The target is an FMN-binding domain-containing protein.

Target sequence: MLLFFVLSVHAMYAKGIDIASILLLSCPDAKKVEKKTLLLDKQQFLAVQKLAKKRIKSKVVRYYQAMNGQKRLCTAIVLSQKVRTKKAAILYIIDEHGTLKQIEILAFAEPPEYKPKKSWIKLVEGKSLQEPLRVGRDVPKITGATMSARSVVDGARIALAIYEIAIKGK

Starting binder: NEEEEFEDDVFDLWLDYQLFDPDDVSDEELEEFREALEEALRELDERLSGMSEEEREAIREMLRDFLREVEEAQEERRQ

All structures here are predicted, and each outcome is computed from the modelled interface rather than measured.

The first variant combines D24L and E61R, and it outperforms the starting binder in silico. D24, in the binder's loop after helix 1, hydrogen-bonds to target T37 through both side chain and backbone. Leucine gives up those bonds and lies against target K35 and K36, whose long aliphatic stems can accommodate a nonpolar neighbour. Binder position 61, in helix 3, has no stable contact before or after, so the loop is the likelier source of the gain. This variant becomes the running best.

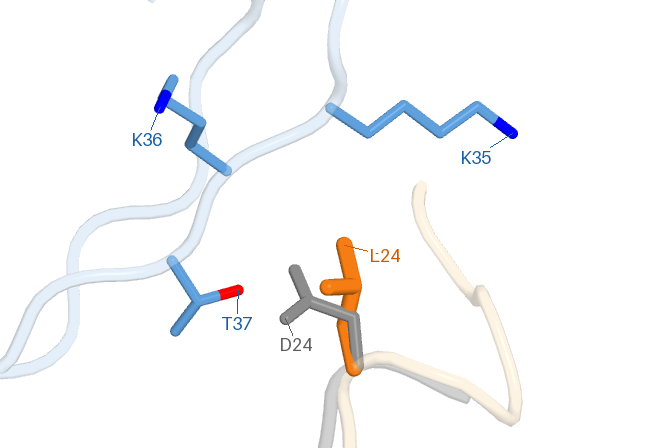
D24L beside target K35, K36 and T37, with the old side chain in gray, the new one in orange and the target's residues in blue. The close-ups each come from a single predicted structure, whose polar contacts are dashed; some don't hold up in repeat predictions, and the text doesn't count them.

E7D with E29K gives a large predicted loss. In binder helix 1, E7 only grazes target Y13 and K86, while the shorter aspartate forms a salt bridge with K86. In helix 2, lysine removes the bridge from E29 to target R62, and the charge reversal is the more plausible culprit. The binder also shifts, losing the D8 salt bridge to target K82, the D12 hydrogen bond to target S80 and the F11 contact with target A109.

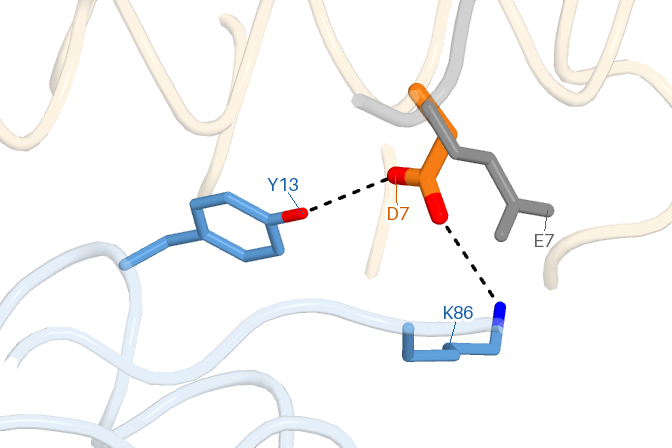
E7D with target Y13 and K86.

A variant carrying F11L, W14V, E54L and E55T is far less likely to bind, by the model. In helix 1 of the running best, F11 rests on target K87, A88, A89, A107 and A109, while W14 covers target Y13, I17 and A107 and hydrogen-bonds to the M12 backbone. Binder E54 and E55, in helix 3, are marginal. The variant cannot be placed reliably, so its contacts are unknown, but shrinking both aromatics probably removes much of the buried surface.

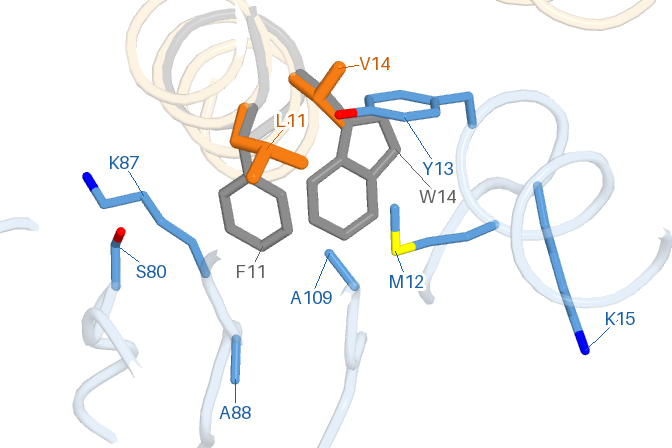
F11L and W14V, overlaid on the earlier design's pose, with target M12, Y13, K15, S80, K87, A88 and A109.

Pairing F11Y with E55W underperforms badly in silico, and no dependable pose emerges. Tyrosine adds only a hydroxyl, but the alanine-rich target surface under binder F11 may offer it neither room nor a partner. A bulky tryptophan at 55, where glutamate just brushes target V6 and V9, could also contribute.

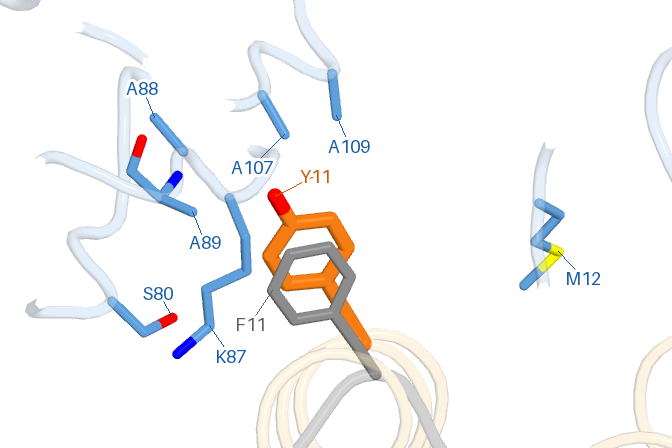
F11Y among target M12, S80, K87, A88, A89, A107 and A109.

D16E, M51K and E76A together bring a predicted gain. D16, in binder helix 1, scarcely reaches target R62, whereas glutamate, one methylene longer, forms a salt bridge with it. That added reach is the most natural explanation, though it is not tested alone. The new loop lysine at 51 sits near target K86, a pairing of like charges unlikely to help, and position 76 in helix 3 stays off the interface. Binder V10 loses its contact with target Y13. All three substitutions enter the running best.

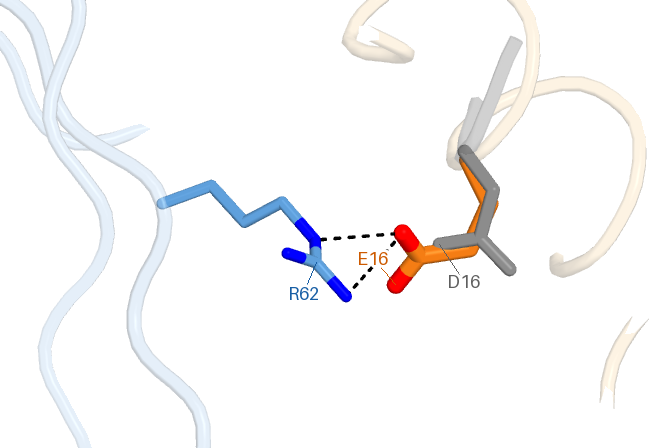
D16E and target R62.

With E4R, D8A and F11Y, the predicted loss is large. All three sit in helix 1, where E4 lies against target T85, D8 contacts target K87 and forms a salt bridge with K82, and F11 covers the alanine patch. The model finds no convincing placement for the variant. Removing two acids and adding an arginine beside a lysine-rich stretch should be unfavorable, but that effect cannot be separated from the tyrosine's.

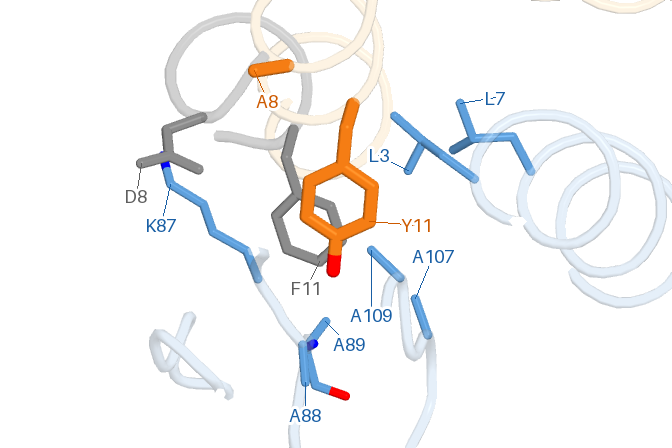
F11Y and D8A with target L3, L7, K87, A88, A89, A107 and A109.

The set L15F, L24E, M62F and E72A underperforms the running best by a wide margin in silico. In helix 1, F15 keeps leucine's contacts with target V78, S80 and A89 and adds L79, while in the loop E24 retains only a glancing touch on target K35, K36 and T37. In helix 3, F62 meets target Y13 as methionine does, and position 72 makes no lasting contact. Binder Q18 also loses its hydrogen bond to the backbone of target I17. Weaker loop packing, or a larger ring unsettling helix 1, could account for the result.

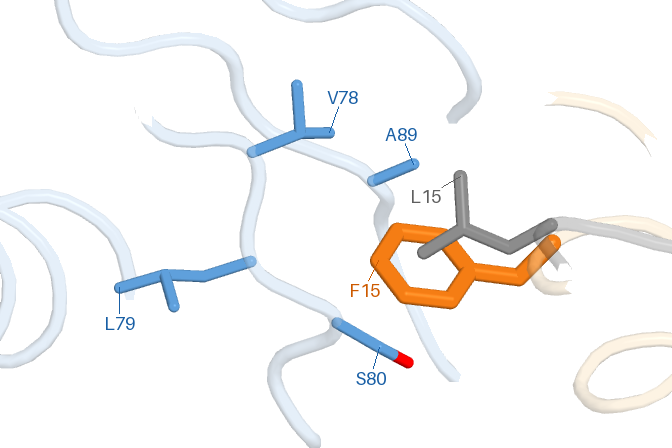
L15F against target V78, L79, S80 and A89.

F6L with Y17M leaves predicted binding essentially unchanged. Neither of these helix 1 aromatics holds a steady contact with the target, which may be why both can be replaced. M17 now touches target K15, and binder E55 gains a hydrogen bond to target Y13, but the extra contacts bring no evident benefit. The running best stays as it is.

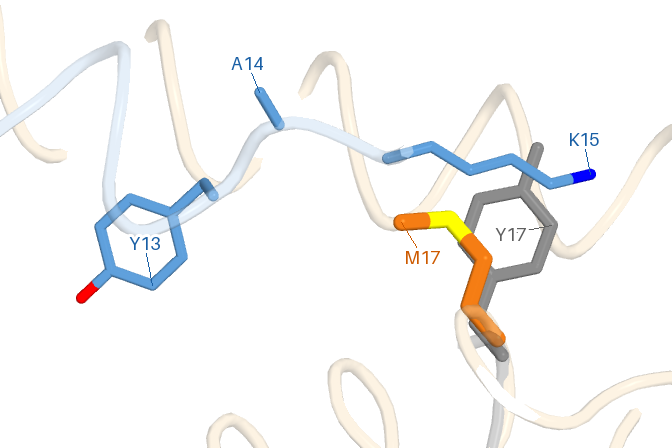
Y17M near target Y13, A14 and K15.

E16W and L24N make the binder less likely to bind, by the model. Tryptophan gives up the salt bridge to target R62 and only skims that residue and S58. Asparagine trades leucine's packing for hydrogen bonds with target K35 and T37, resembling the starting aspartate, and binder F11 slips off target A109. Each substitution removes an interaction acquired in an earlier gain, so either may be responsible.

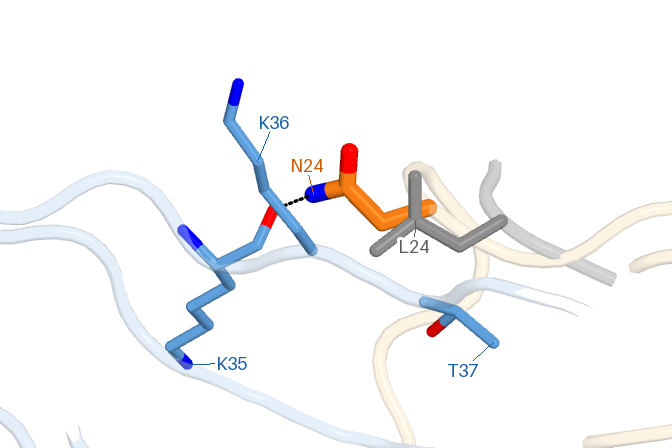
L24N with target K35, K36 and T37.

Combining F11V and L19F produces a large predicted loss, with no trustworthy pose to inspect. Valine is short and β-branched, and probably cannot span the surface that binder F11 covers. L19, at the end of helix 1, normally nestles against target R62, Y64 and V78, where a phenyl ring might be too bulky.

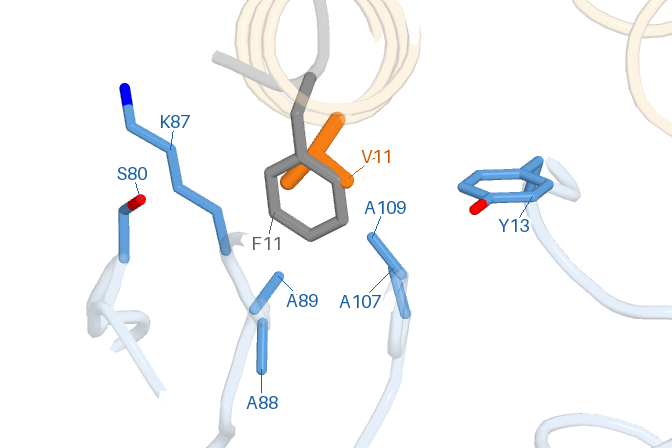
F11V with target Y13, S80, K87, A88, A89, A107 and A109.

F6L and Y17M return alongside P22A and E69L, and this variant outperforms the running best in silico. None of the four positions contacts the target consistently, before or after. Since the first two are neutral as a pair, the gain seems to need P22A in the loop, E69L in helix 3, or both. Elsewhere, binder E4 gains a salt bridge to target K82, V10 regains target Y13, and the F20 backbone hydrogen-bonds to target K35. Meanwhile binder W14 loses its hydrogen bond to target M12, and binder E54 and M62 ease away from target V6 and Y13. An indirect change in how the binder sits is possible, but the contacts do not settle it. All four substitutions are carried forward.

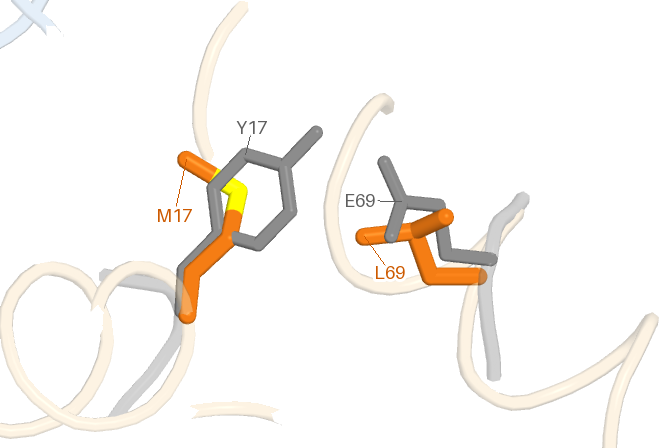
Y17M and E69L, with no target residue near enough to be drawn.

F11Y, E16Y, E29W and F33E leave the design much less likely to bind, by the model, which cannot settle on a pose. Binder E16 and E29 both form salt bridges with target R62, and aromatic replacements cannot supply their charge. F33, in helix 2, only fringes that arginine, though a glutamate there might disturb the binder's own packing. With tyrosine again at 11, there are several plausible causes.

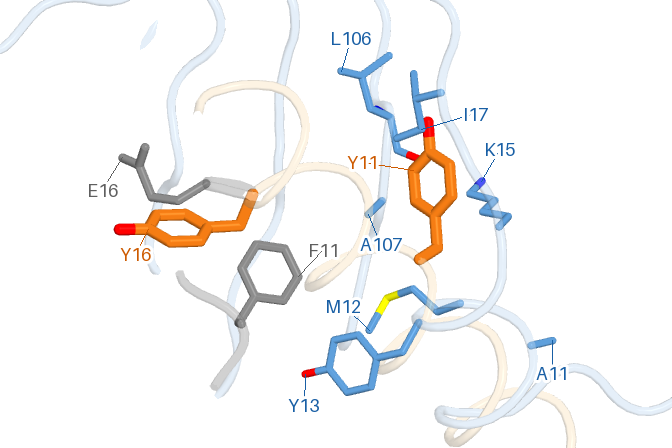
F11Y and E16Y, superposed on the earlier design's pose, with target A11, M12, Y13, K15, I17, L106 and A107.

V25A plus E55Q brings a large predicted loss. Binder V25, in the loop, makes only slight contact with target R62, as does E55 with target V9. Neither replacement holds a contact, and the binder adopts a different pose. Such faint interactions do not explain a drop of this size.

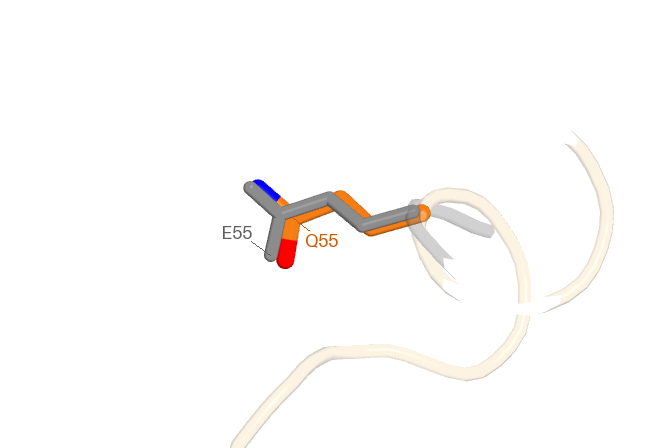
E55Q, with the old binder laid onto the new pose and no target residue within drawing range.

The variant with F11M, D12S, W14M and F20Q strongly underperforms in silico. It replaces both interface aromatics of helix 1 with flexible methionines and removes the D12 carboxylate, which hydrogen-bonds to target S80 and pairs with target K87. Binder F20 reaches target K35 through its backbone, so its side chain may matter less. The placement is too uncertain to read, but losing ring packing and a charged anchor together is a likely cause.

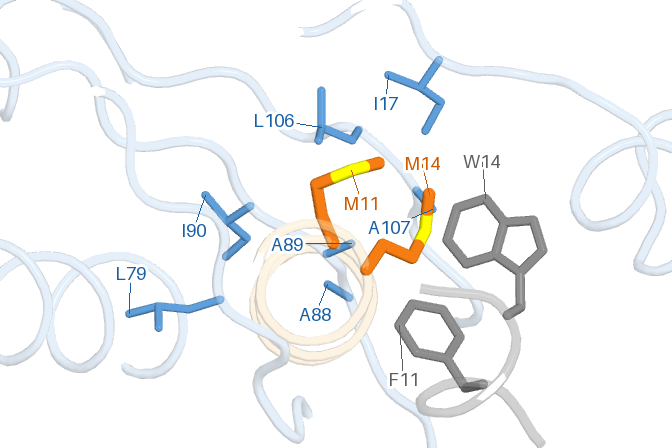
F11M and W14M, set on the earlier design's pose, with target I17, L79, A88, A89, I90, L106 and A107.

For D8N, F11M and L24F, the model makes binding far less likely. Binder M11 still reaches target K87, A88 and A107 but misses M12, A89 and A109, suggesting that a thin chain covers this patch less well than a ring. N8 hydrogen-bonds to the backbone of target T85 and K87, but binder positions 8 and 4 both lose their salt bridges to target K82. F24 lies on target T37 instead of K35 and K36, and binder W14 exchanges target A107 for M12. The new contacts apparently do not make up for the old.

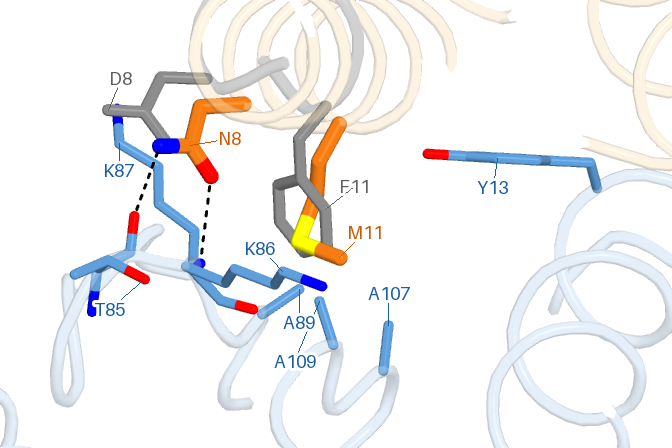
F11M and D8N with target Y13, T85, K86, K87, A89, A107 and A109.

D23E, L24E, S49P and L69E add up to a large predicted loss. Glutamate at 24 again forfeits leucine's packing on target K35 and K36. Loop positions 23 and 49 remain off the interface, although proline could alter the binder's backbone. Binder E69 gains a salt bridge to target K15, and W14 gains hydrogen bonds to the backbone of target M12 and A14, so added polar contacts are no guarantee of a better prediction.

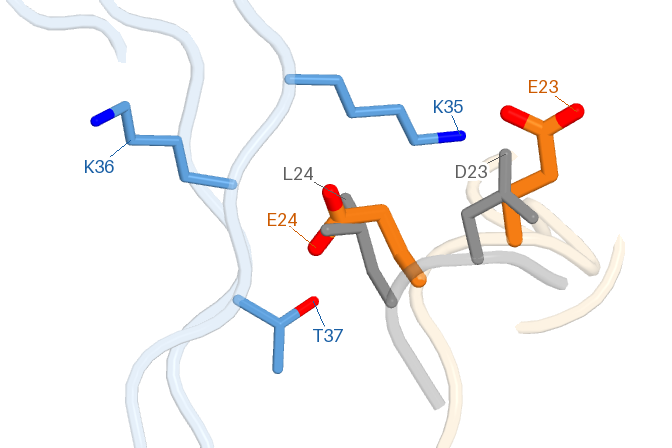
L24E and D23E beside target K35, K36 and T37.

A variant with M17Y, L24E, R61E and M62F underperforms in silico. Here E24 does engage, lying against target K36 and hydrogen-bonding to T37. Binder Y17 contacts target K15, E61 hydrogen-bonds to target H10, and F62 rests on target Y13. Against those additions, binder V10 loses target Y13 and F11 loses target M12. Giving up leucine and loosening helix 1 may outweigh the new interactions, but the contacts give no clear answer.

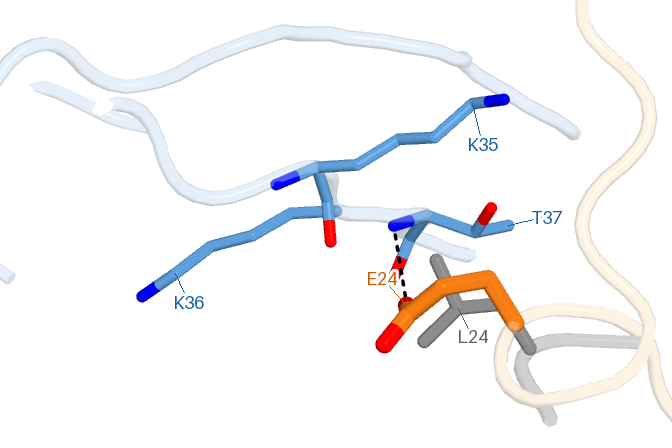
L24E with target K35, K36 and T37.

The best design overall is the variant that adds F6L, Y17M, P22A and E69L to the earlier D24L, E61R, D16E, M51K and E76A. By the model, it is far more likely to bind than the starting binder, and its interface is predicted with confidence.

Final binder: NEEEELEDDVFDLWLEMQLFDADLVSDEELEEFREALEEALRELDERLSGKSEEEREAIRRMLRDFLRLVEEAQEARRQ

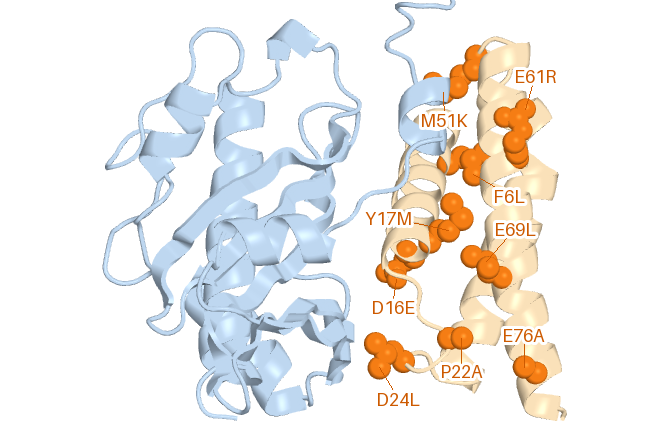
The whole final complex, with the target in pale blue, the binder in pale orange and the side chains that differ from the start as orange spheres.

The predictions favor a binder whose first helix carries the interface. Its nonpolar face places F11 on the target patch around A88, A89, A107 and A109, W14 against target Y13, I17 and A107, and L15 and L19 around target V78. Phenylalanine at 11 looks especially worth keeping: every variant with leucine, valine, methionine or tyrosine there shows a large predicted loss, although each also carries other substitutions.

Around that core, the predictions favor acids facing the target's basic residues: binder E4 and D8 toward target K82, D12 toward target K87 and S80, and E16 and E29 toward target R62, with glutamate reaching better than aspartate at 16. At binder position 24, leucine against target K35 and K36 is the favored choice, as designs with aspartate, asparagine, glutamate or phenylalanine all fare worse in silico, again alongside other changes. The changes to avoid appear to be shrinking the central aromatics, enlarging the helix leucines at 15 and 19, neutralizing or reversing the interface acids, and trading the loop leucine for polar contacts.